This page follows a computed design series against a cold shock domain-containing protein from Actinomycetes; the sequence used may be only one domain of it. Cold shock domains are small β-barrels, best known for binding single-stranded nucleic acids. The binder is a 79-residue minibinder.

Target sequence: MVQATVRQWDEDEGWGIIDSEETPGGCWANFSMIEMPGYRFLTAGDSVILEWEAGEQDGFDYVAVRITPSPETSKG

Starting binder, the first parent: MKKVIVYRAKDKKKIEFEYELEVKPSETFKDIIEEVVKKLIKEYEFTGKYQYNENKNVALVGERSKKYGFPIILKIELQ

Predicted starting complex, target first:
Amino acid sequence: MVQATVRQWDEDEGWGIIDSEETPGGCWANFSMIEMPGYRFLTAGDSVILEWEAGEQDGFDYVAVRITPSPETSKG
Amino acid sequence: MKKVIVYRAKDKKKIEFEYELEVKPSETFKDIIEEVVKKLIKEYEFTGKYQYNENKNVALVGERSKKYGFPIILKIELQ
Repeated sequence: MVQATVRQWDEDEGWGIIDSEETPGGCWANFSMIEMPGYRFLTAGDSVILEWEAGEQDGFDYVAVRITPSPETSKG
Repeated sequence: MKKVIVYRAKDKKKIEFEYELEVKPSETFKDIIEEVVKKLIKEYEFTGKYQYNENKNVALVGERSKKYGFPIILKIELQ
């Protein structure tokens, strides 16, 4: 698990990019890996705890397998 | 009768499949989406989570399985 920051998120399509020191170039993420109540989405600039795997998705070398919103940036 | 279109969210012009679904008068958007998800699990071996936006008549199904060789997002639209 690693501390990460959301780079961008597409709410209409349910995916986005997460940045961390362990995933250079960015980590592709989809809504289904987010552990939160209700409708799952992120916002650019959010802090999250990221679990990732190496894997190719649309030009990214890393894919999120679990995303936990950080307590420091409550979604609200 | 409603037409269900399932396609990759990022590649909108590539339809994974489509089919027609009988919709009962008492069924809500949520009821319909749950029936589509059950069909996906049963007939196409999807194991992904889903969520829906009732204001847009759209549901998203996240899929991470070796059947597709990579994680994908499928978008369900009712017509």

The target site combines exposed aromatics (W15, W28, F31, Y39, F60) with many acids (E11, D12, E13, E53, E56, D58). R40 is its one basic residue, and G14, N30, S32, M33, G38 and Q57 fill the gaps. Everything below, structures and outcomes alike, was computed rather than measured, so whether any of these designs binds is unknown. Each trial changed the parent, meaning the best design so far.

## Trial 1: A9→K/Y50→A

Both binder residues sat in loops. A9 only grazed the target's E13, while Y50 hydrogen-bonded to R40 through its backbone. The pair was computed to be neutral, and the parent stayed. K9 formed a salt bridge with E13, but A50 had no steady contact and K49 lost its contact with R40. The new charge pair was probably offset by what was lost around R40.

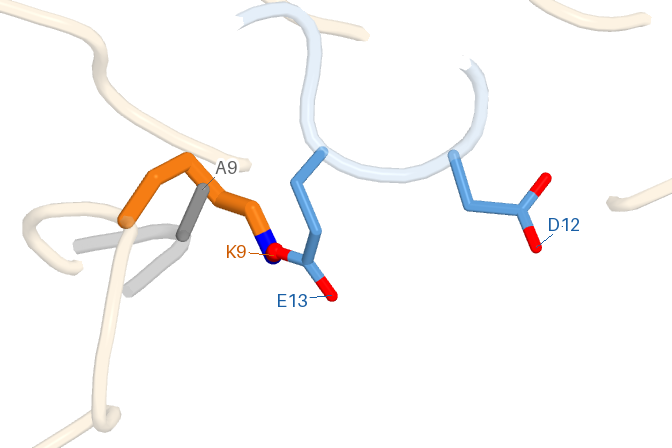
Binder change A9→K beside target residues D12 and E13, with the old side chain gray, the new one orange and the target blue. Dashes in these pictures mark polar contacts in a single prediction; the discussion ignores those that don't recur across predictions.

## Trial 2: Q51→F/L60→M

Q51, on strand 3, lay against the target's F31, Y39 and R40, and its side chain hydrogen-bonded to the backbone of R40. L60, on strand 4, covered E13 and F31. Together the changes were predicted to destabilize the complex, and the parent was kept. The variant could not be placed reliably on the target, so it offers no new contacts to read. One likely factor is that phenylalanine's side chain cannot replace glutamine's hydrogen bond.

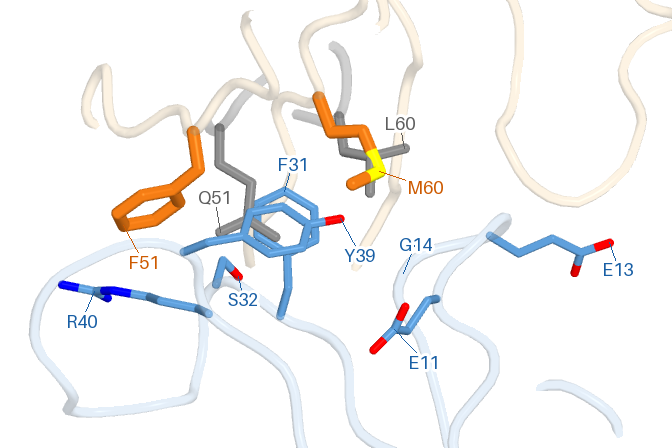
Binder changes Q51→F and L60→M near target residues E13, F31, Y39 and R40.

## Trial 3: K12→E/Y50→F/P71→V

K12, in a loop, brushed the target's E13. Y50 offered its backbone hydrogen bond to R40. P71, on strand 5, touched W28 and V63 and hydrogen-bonded to Q57 through its backbone. This was a predicted loss, so the parent did not change. No dependable placement came out for the variant. A plausible contributor is E12, which put a negative charge near the acidic E13, but the three changes cannot be separated.

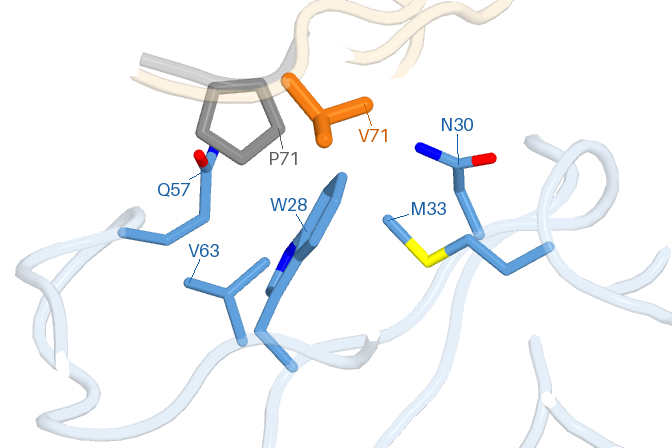
Binder change P71→V near target residues W28, Q57 and V63.

## Trial 4: Q51→D/V61→Y

Q51 still had its contacts with F31, Y39 and R40, including the side-chain hydrogen bond to R40's backbone. V61, on strand 4, made only slight contact with F31. The combination was computed to be unfavorable and was dropped. Its position on the target was uncertain. An acid near R40 makes sense on charge, so the contacts do not explain the result; the added bulk of Y61 is one possibility.

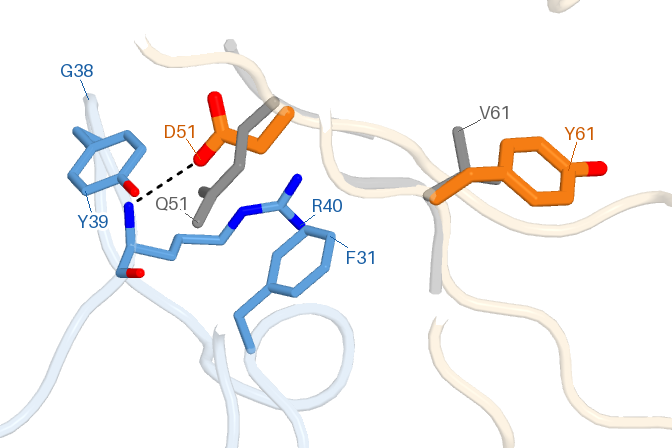
Binder changes Q51→D and V61→Y near target residues F31, Y39 and R40.

## Trial 5: K49→R/L60→V/R64→L

K49, in a loop, lay against S32 and R40, with its positive charge close to R40's. L60 covered E13 and F31. R64, on strand 4, touched M33 and formed a salt bridge with E53. The trio was predicted to destabilize the complex, leaving the parent in place. The prediction did not settle on a binding position. Valine is smaller than leucine, so V60 may have covered F31 less well, though any of the three could be responsible.

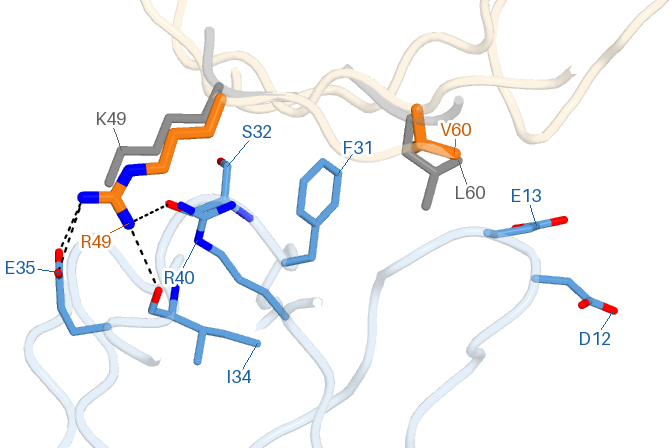
Binder changes K49→R and L60→V near target residues E13, F31, S32 and R40.

## Trial 6: I73→F/K75→Y

I73, on strand 5, nestled among the target's G14, W15, W28, N30 and F31. K75, on the same strand, came only marginally near D12. The outcome was a predicted loss, and the parent carried on. The variant had no well-defined interface. Phenylalanine may simply have been too large for the space isoleucine filled, although K75→Y also removed a positive charge near D12.

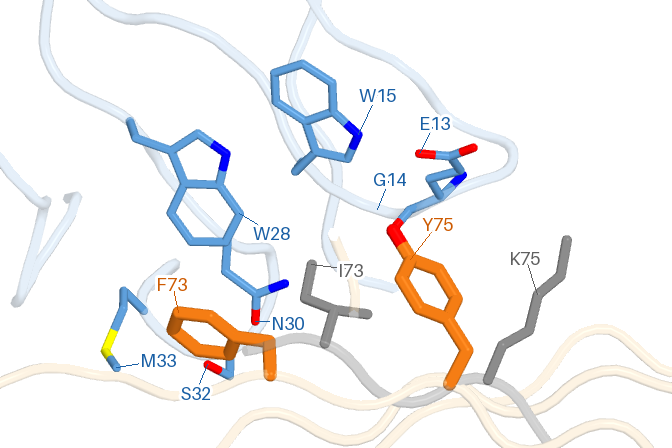
Binder changes I73→F and K75→Y near target residues G14, W15, W28 and N30.

## Trial 7: Q51→I/I73→T

The parent's Q51 met F31, Y39 and R40, and its I73 filled the patch around W15 and W28. Changing both was computed to be unfavorable, so neither was kept. Again the complex was not modelled with confidence. Isoleucine at 51 cannot make a side-chain hydrogen bond, and threonine at 73 is smaller and more polar than isoleucine; either may have contributed.

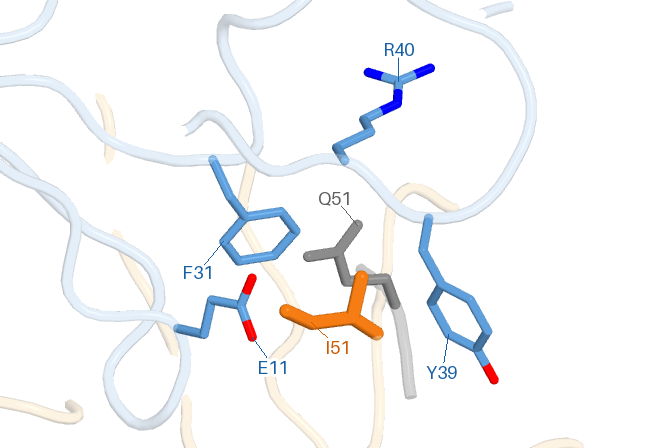
Binder change Q51→I near target residues F31, Y39 and R40.

## Trial 8: K10→N/R64→Y

K10, in a loop, formed a salt bridge with the target's D58, and R64 formed one with E53 while touching M33. Replacing both was computed to make little difference, and the parent stayed. N10 moved onto W28, Y64 touched M33 and V65, and the binder's K13 gained a salt bridge with E13. These new contacts may have made up for the two lost charge pairs.

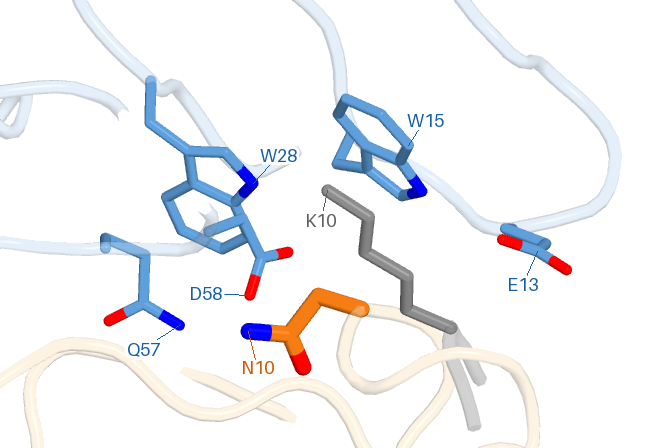
Binder change K10→N near target residues W28 and D58.

## Trial 9: A9→V/K49→E

A9 was close to E13 but hardly in contact with it, and K49 touched S32 and R40 despite the like charge at R40. This pair was predicted to be neutral, so the parent was unchanged. V9 made fuller contact with E13. E49 formed a salt bridge with R40 but no longer touched S32, which may be why the better charge match brought no predicted gain.

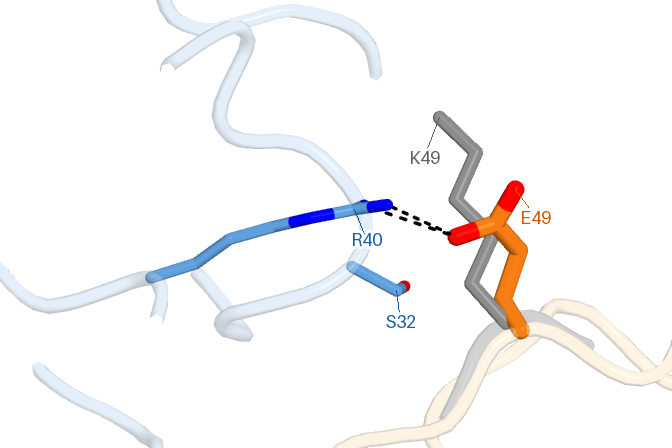
Binder change K49→E near target residues S32 and R40.

## Trial 10: Q51→G/K56→N

Q51 held its place against F31, Y39 and R40, and K56, in a loop, formed a salt bridge with D12. The two changes gave a predicted loss and were not carried forward. No trustworthy interface emerged. Glycine has no side chain to reach R40, and asparagine has no charge to pair with D12, so both contacts were probably weakened.

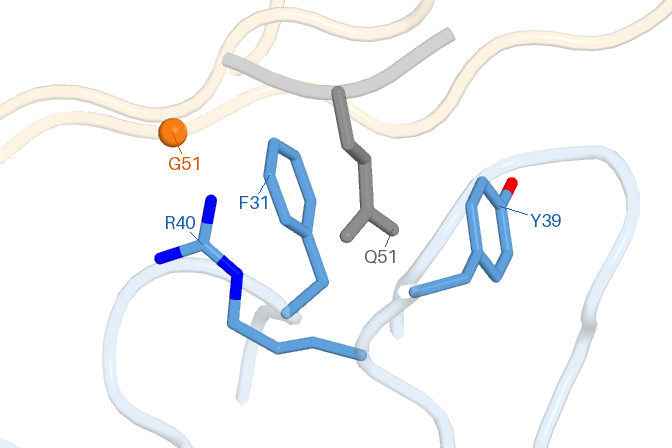
Binder change Q51→G near target residues F31, Y39 and R40, with the variant laid onto the earlier design's pose.

## Trial 11: A9→V/G62→A/P71→I

A9 sat near E13, and G62, on strand 4, made slight contact with F31 and S32. P71 touched W28 and V63, with its backbone hydrogen-bonded to Q57. The set was predicted to stabilize the complex and became the new parent. V9 rested on E13, A62 on F31 and I71 on W28, with the Q57 backbone bond kept. K56 switched its salt bridge from D12 to E11, while K49 lost R40 and R64 lost M33. Modest added nonpolar surface may have helped, but no single change can be credited.

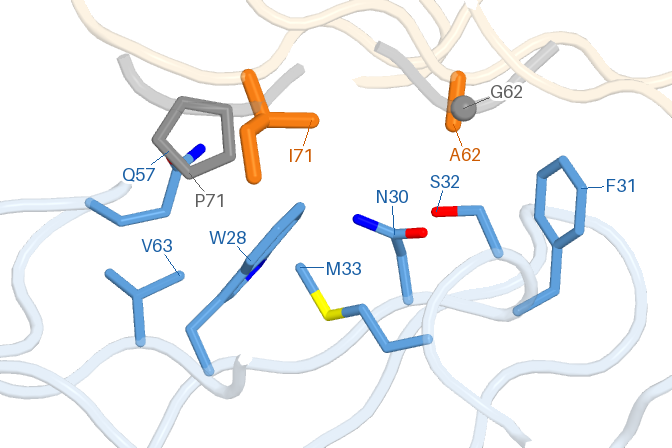
Binder changes P71→I and G62→A near target residues W28, F31, S32 and Q57.

## Trial 12: K49→L/Q51→E

In this parent, K49 touched S32 and its side chain hydrogen-bonded to S32's backbone. Q51 contacted F31, Y39 and R40, with side-chain hydrogen bonds to R40's backbone and side chain. The double change was predicted to be strongly destabilizing, and the parent remained. The variant had no reliable placement. Leucine cannot make K49's hydrogen bond, which may be part of the reason; the charge of E51 should have suited R40.

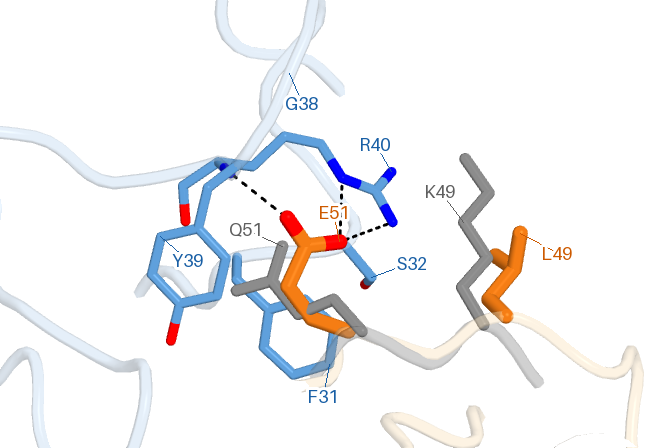
Binder changes Q51→E and K49→L near target residues F31, S32, Y39 and R40.

## Trial 13: E18→L/Q51→D

E18, on strand 2, had no steady contact with the target, whereas Q51 had its full set with F31, Y39 and R40. The pair was computed to be favorable and became the parent. The binder shifted on the target. D51 touched S32 and formed a salt bridge with R40, Y52 hydrogen-bonded to R40 through its backbone, N53 reached F31, and D11 met D58. K10, K49 and K56 lost contacts with D58, S32 and E11. The opposite charges at D51 and R40 offer a likely reason, though L18, still without contact, cannot be ruled out.

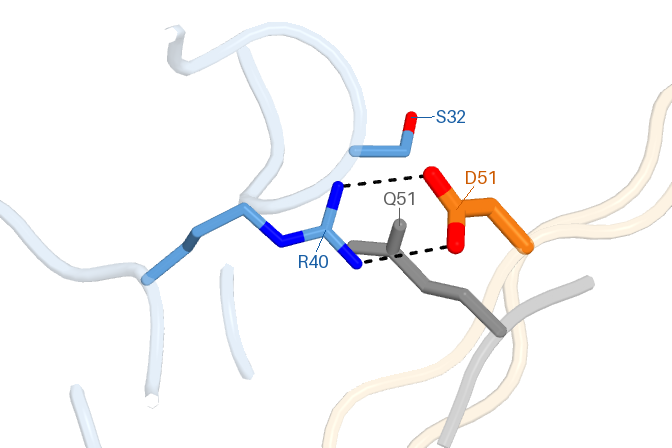
Binder change Q51→D near target residues S32 and R40, with the old binder laid onto the new pose.

## Trial 14: D11→S/F70→K

D11, in a loop, lay against the target's D58, acid against acid. F70, on strand 5, just reached E56 and Q57. Changing both gave a large predicted gain, and the variant became the parent. S11 touched W15 and D58 and hydrogen-bonded to W28 and D58, while K70 formed a salt bridge with D58. K12 reached F60, I15 reached E13, and I73 exchanged W15 for N30. Replacing a repulsive charge near D58 with attractive partners probably mattered, but the two changes were not separated.

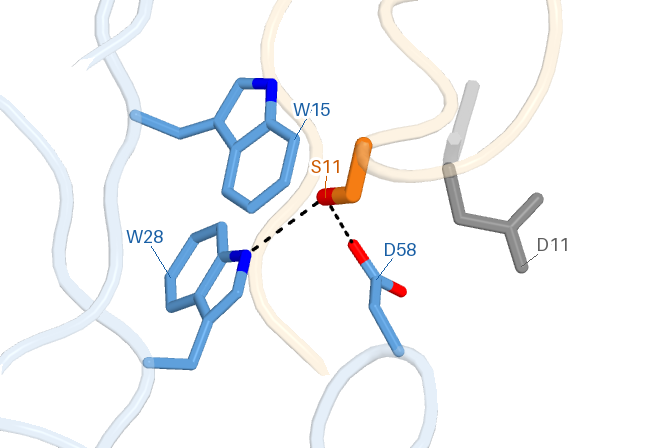
Binder change D11→S near target residues W15, W28 and D58.

## Trial 15: A62→F/I71→Y

A62 rested on F31, and I71 covered W28 while its backbone hydrogen-bonded to Q57. The two larger side chains were computed to be highly unfavorable, and the parent was kept. F62 reached N30, F31 and S32, and Y71 touched W28, Q57 and V63. However, the backbone bond to Q57 was gone, as were I15's contact with E13 and I73's with N30. The extra bulk may have disturbed its surroundings more than its added contacts were worth.

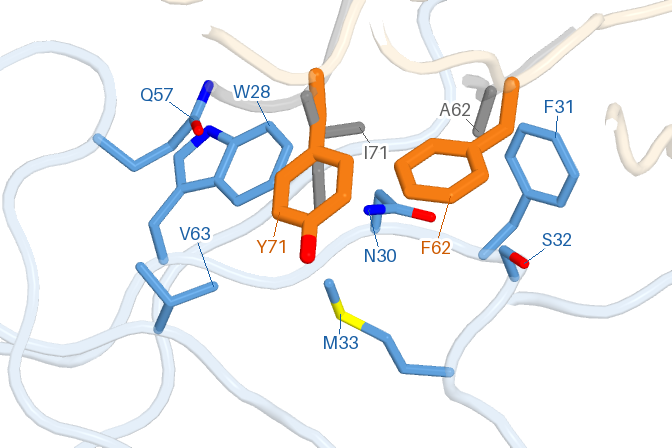
Binder changes I71→Y and A62→F near target residues W28, N30, F31, S32 and Q57.

## Trial 16: S11→D/K70→M

S11 touched W15 and D58 and hydrogen-bonded to W28 and D58, while K70 held its salt bridge with D58. The double change was a large predicted loss, so the parent stood. D11 again faced D58 with like charge, and M70 touched only Q57. I73 returned to W15 but left N30, and K12 and I15 lost F60 and E13. Loss of favorable electrostatics around D58 is the likely reason.

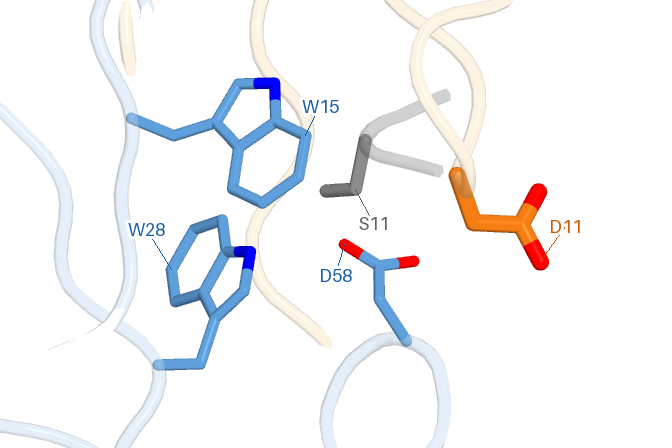
Binder change S11→D near target residues W15, W28 and D58.

## Trial 17: D51→E/N53→D

D51 touched S32 and formed its salt bridge with R40. N53, also on strand 3, lay against F31, Y39 and R40, with side-chain hydrogen bonds to R40's backbone and side chain. The pair was predicted to destabilize the complex and was set aside. E51 kept both of D51's contacts, and D53 even added a salt bridge with R40. The only listed loss was Y52's backbone hydrogen bond to R40, so the contacts explain little of the result.

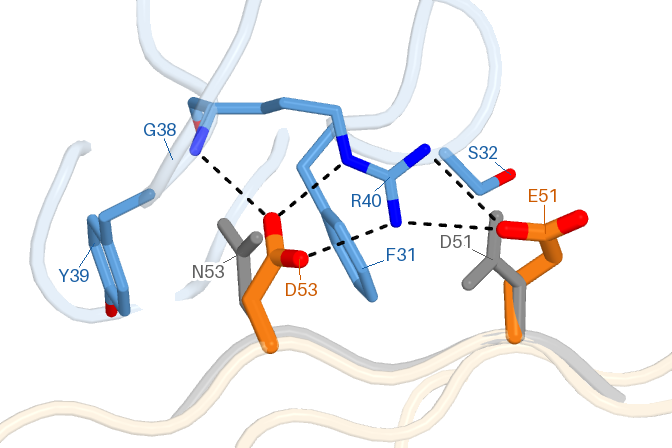
Binder changes N53→D and D51→E near target residues F31, S32, Y39 and R40.

## Trial 18: D51→Q/N53→A/K70→R

D51 and N53 both engaged R40, and K70 formed a salt bridge with D58. The three changes together were predicted to be severely destabilizing, and the parent was retained. Q51 touched only S32, and A53 kept F31 and Y39 but lost R40. R70 came near E56, Q57 and D58 without a firm contact, while L60 gained Y39. The loss of polar partners for R40 is a plausible cause, though K70→R may also have contributed.

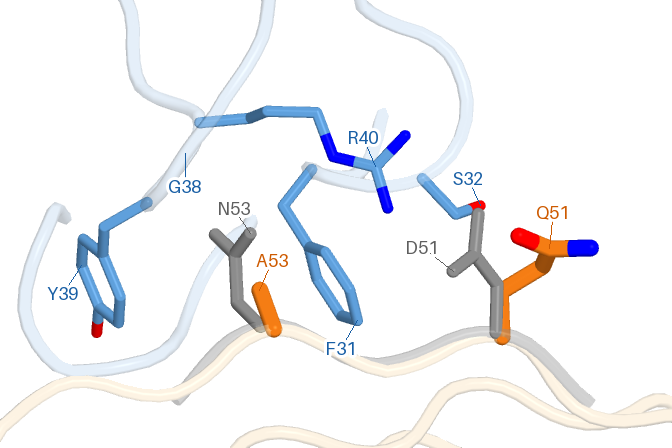
Binder changes N53→A and D51→Q near target residues F31, S32, Y39 and R40.

## The best design

The best design overall was the parent set in trial 14. It carries A9→V, D11→S, E18→L, Q51→D, G62→A, F70→K and P71→I, and it is predicted to be far better than the start, with a confidently modelled interface.

Final binder sequence: MKKVIVYRVKSKKKIEFLYELEVKPSETFKDIIEEVVKKLIKEYEFTGKYDYNENKNVALVAERSKKYGKIIILKIELQ

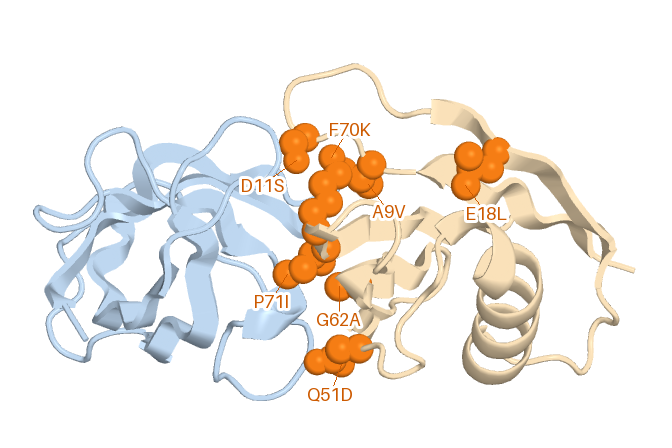
The whole final complex, with the target pale blue, the binder pale orange and the side chains that differ from the start shown as orange spheres.

## What this target wants from a binder

Changes were always tested in groups, so these lessons are what the predictions favor, not proven effects of single residues.

Around the target's R40, they favor aspartate at 51 and asparagine at 53, with Y52 adding a backbone hydrogen bond. Charge alone is not enough: D51 was also part of a losing pair in the first parent, and glutamate at 51 appeared only in losing sets. Nonpolar residues or glycine at 51 fared no better.

Near D58, the predictions favor a small polar serine at 11 and a lysine at 70. Aspartate at 11 is best avoided because it brings like charge to D58. Arginine at 70 did not reproduce lysine's salt bridge, despite having the same charge.

Along the target's W28, N30 and F31, they favor side chains that fit closely: isoleucine at 71 and 73, leucine at 60 and alanine at 62. Larger aromatics at 62, 71 and 73 all came in losing sets, as did the smaller threonine at 73 and valine at 60. Valine at 9 adds modest contact with E13, and K75 forms a salt bridge with D12 in the final design.

Overall, the predictions favor a snug nonpolar strand face, an acid and an amide for R40, and lysine or small polar groups for the target's acids. They warn against excess bulk, and against acids placed beside acids.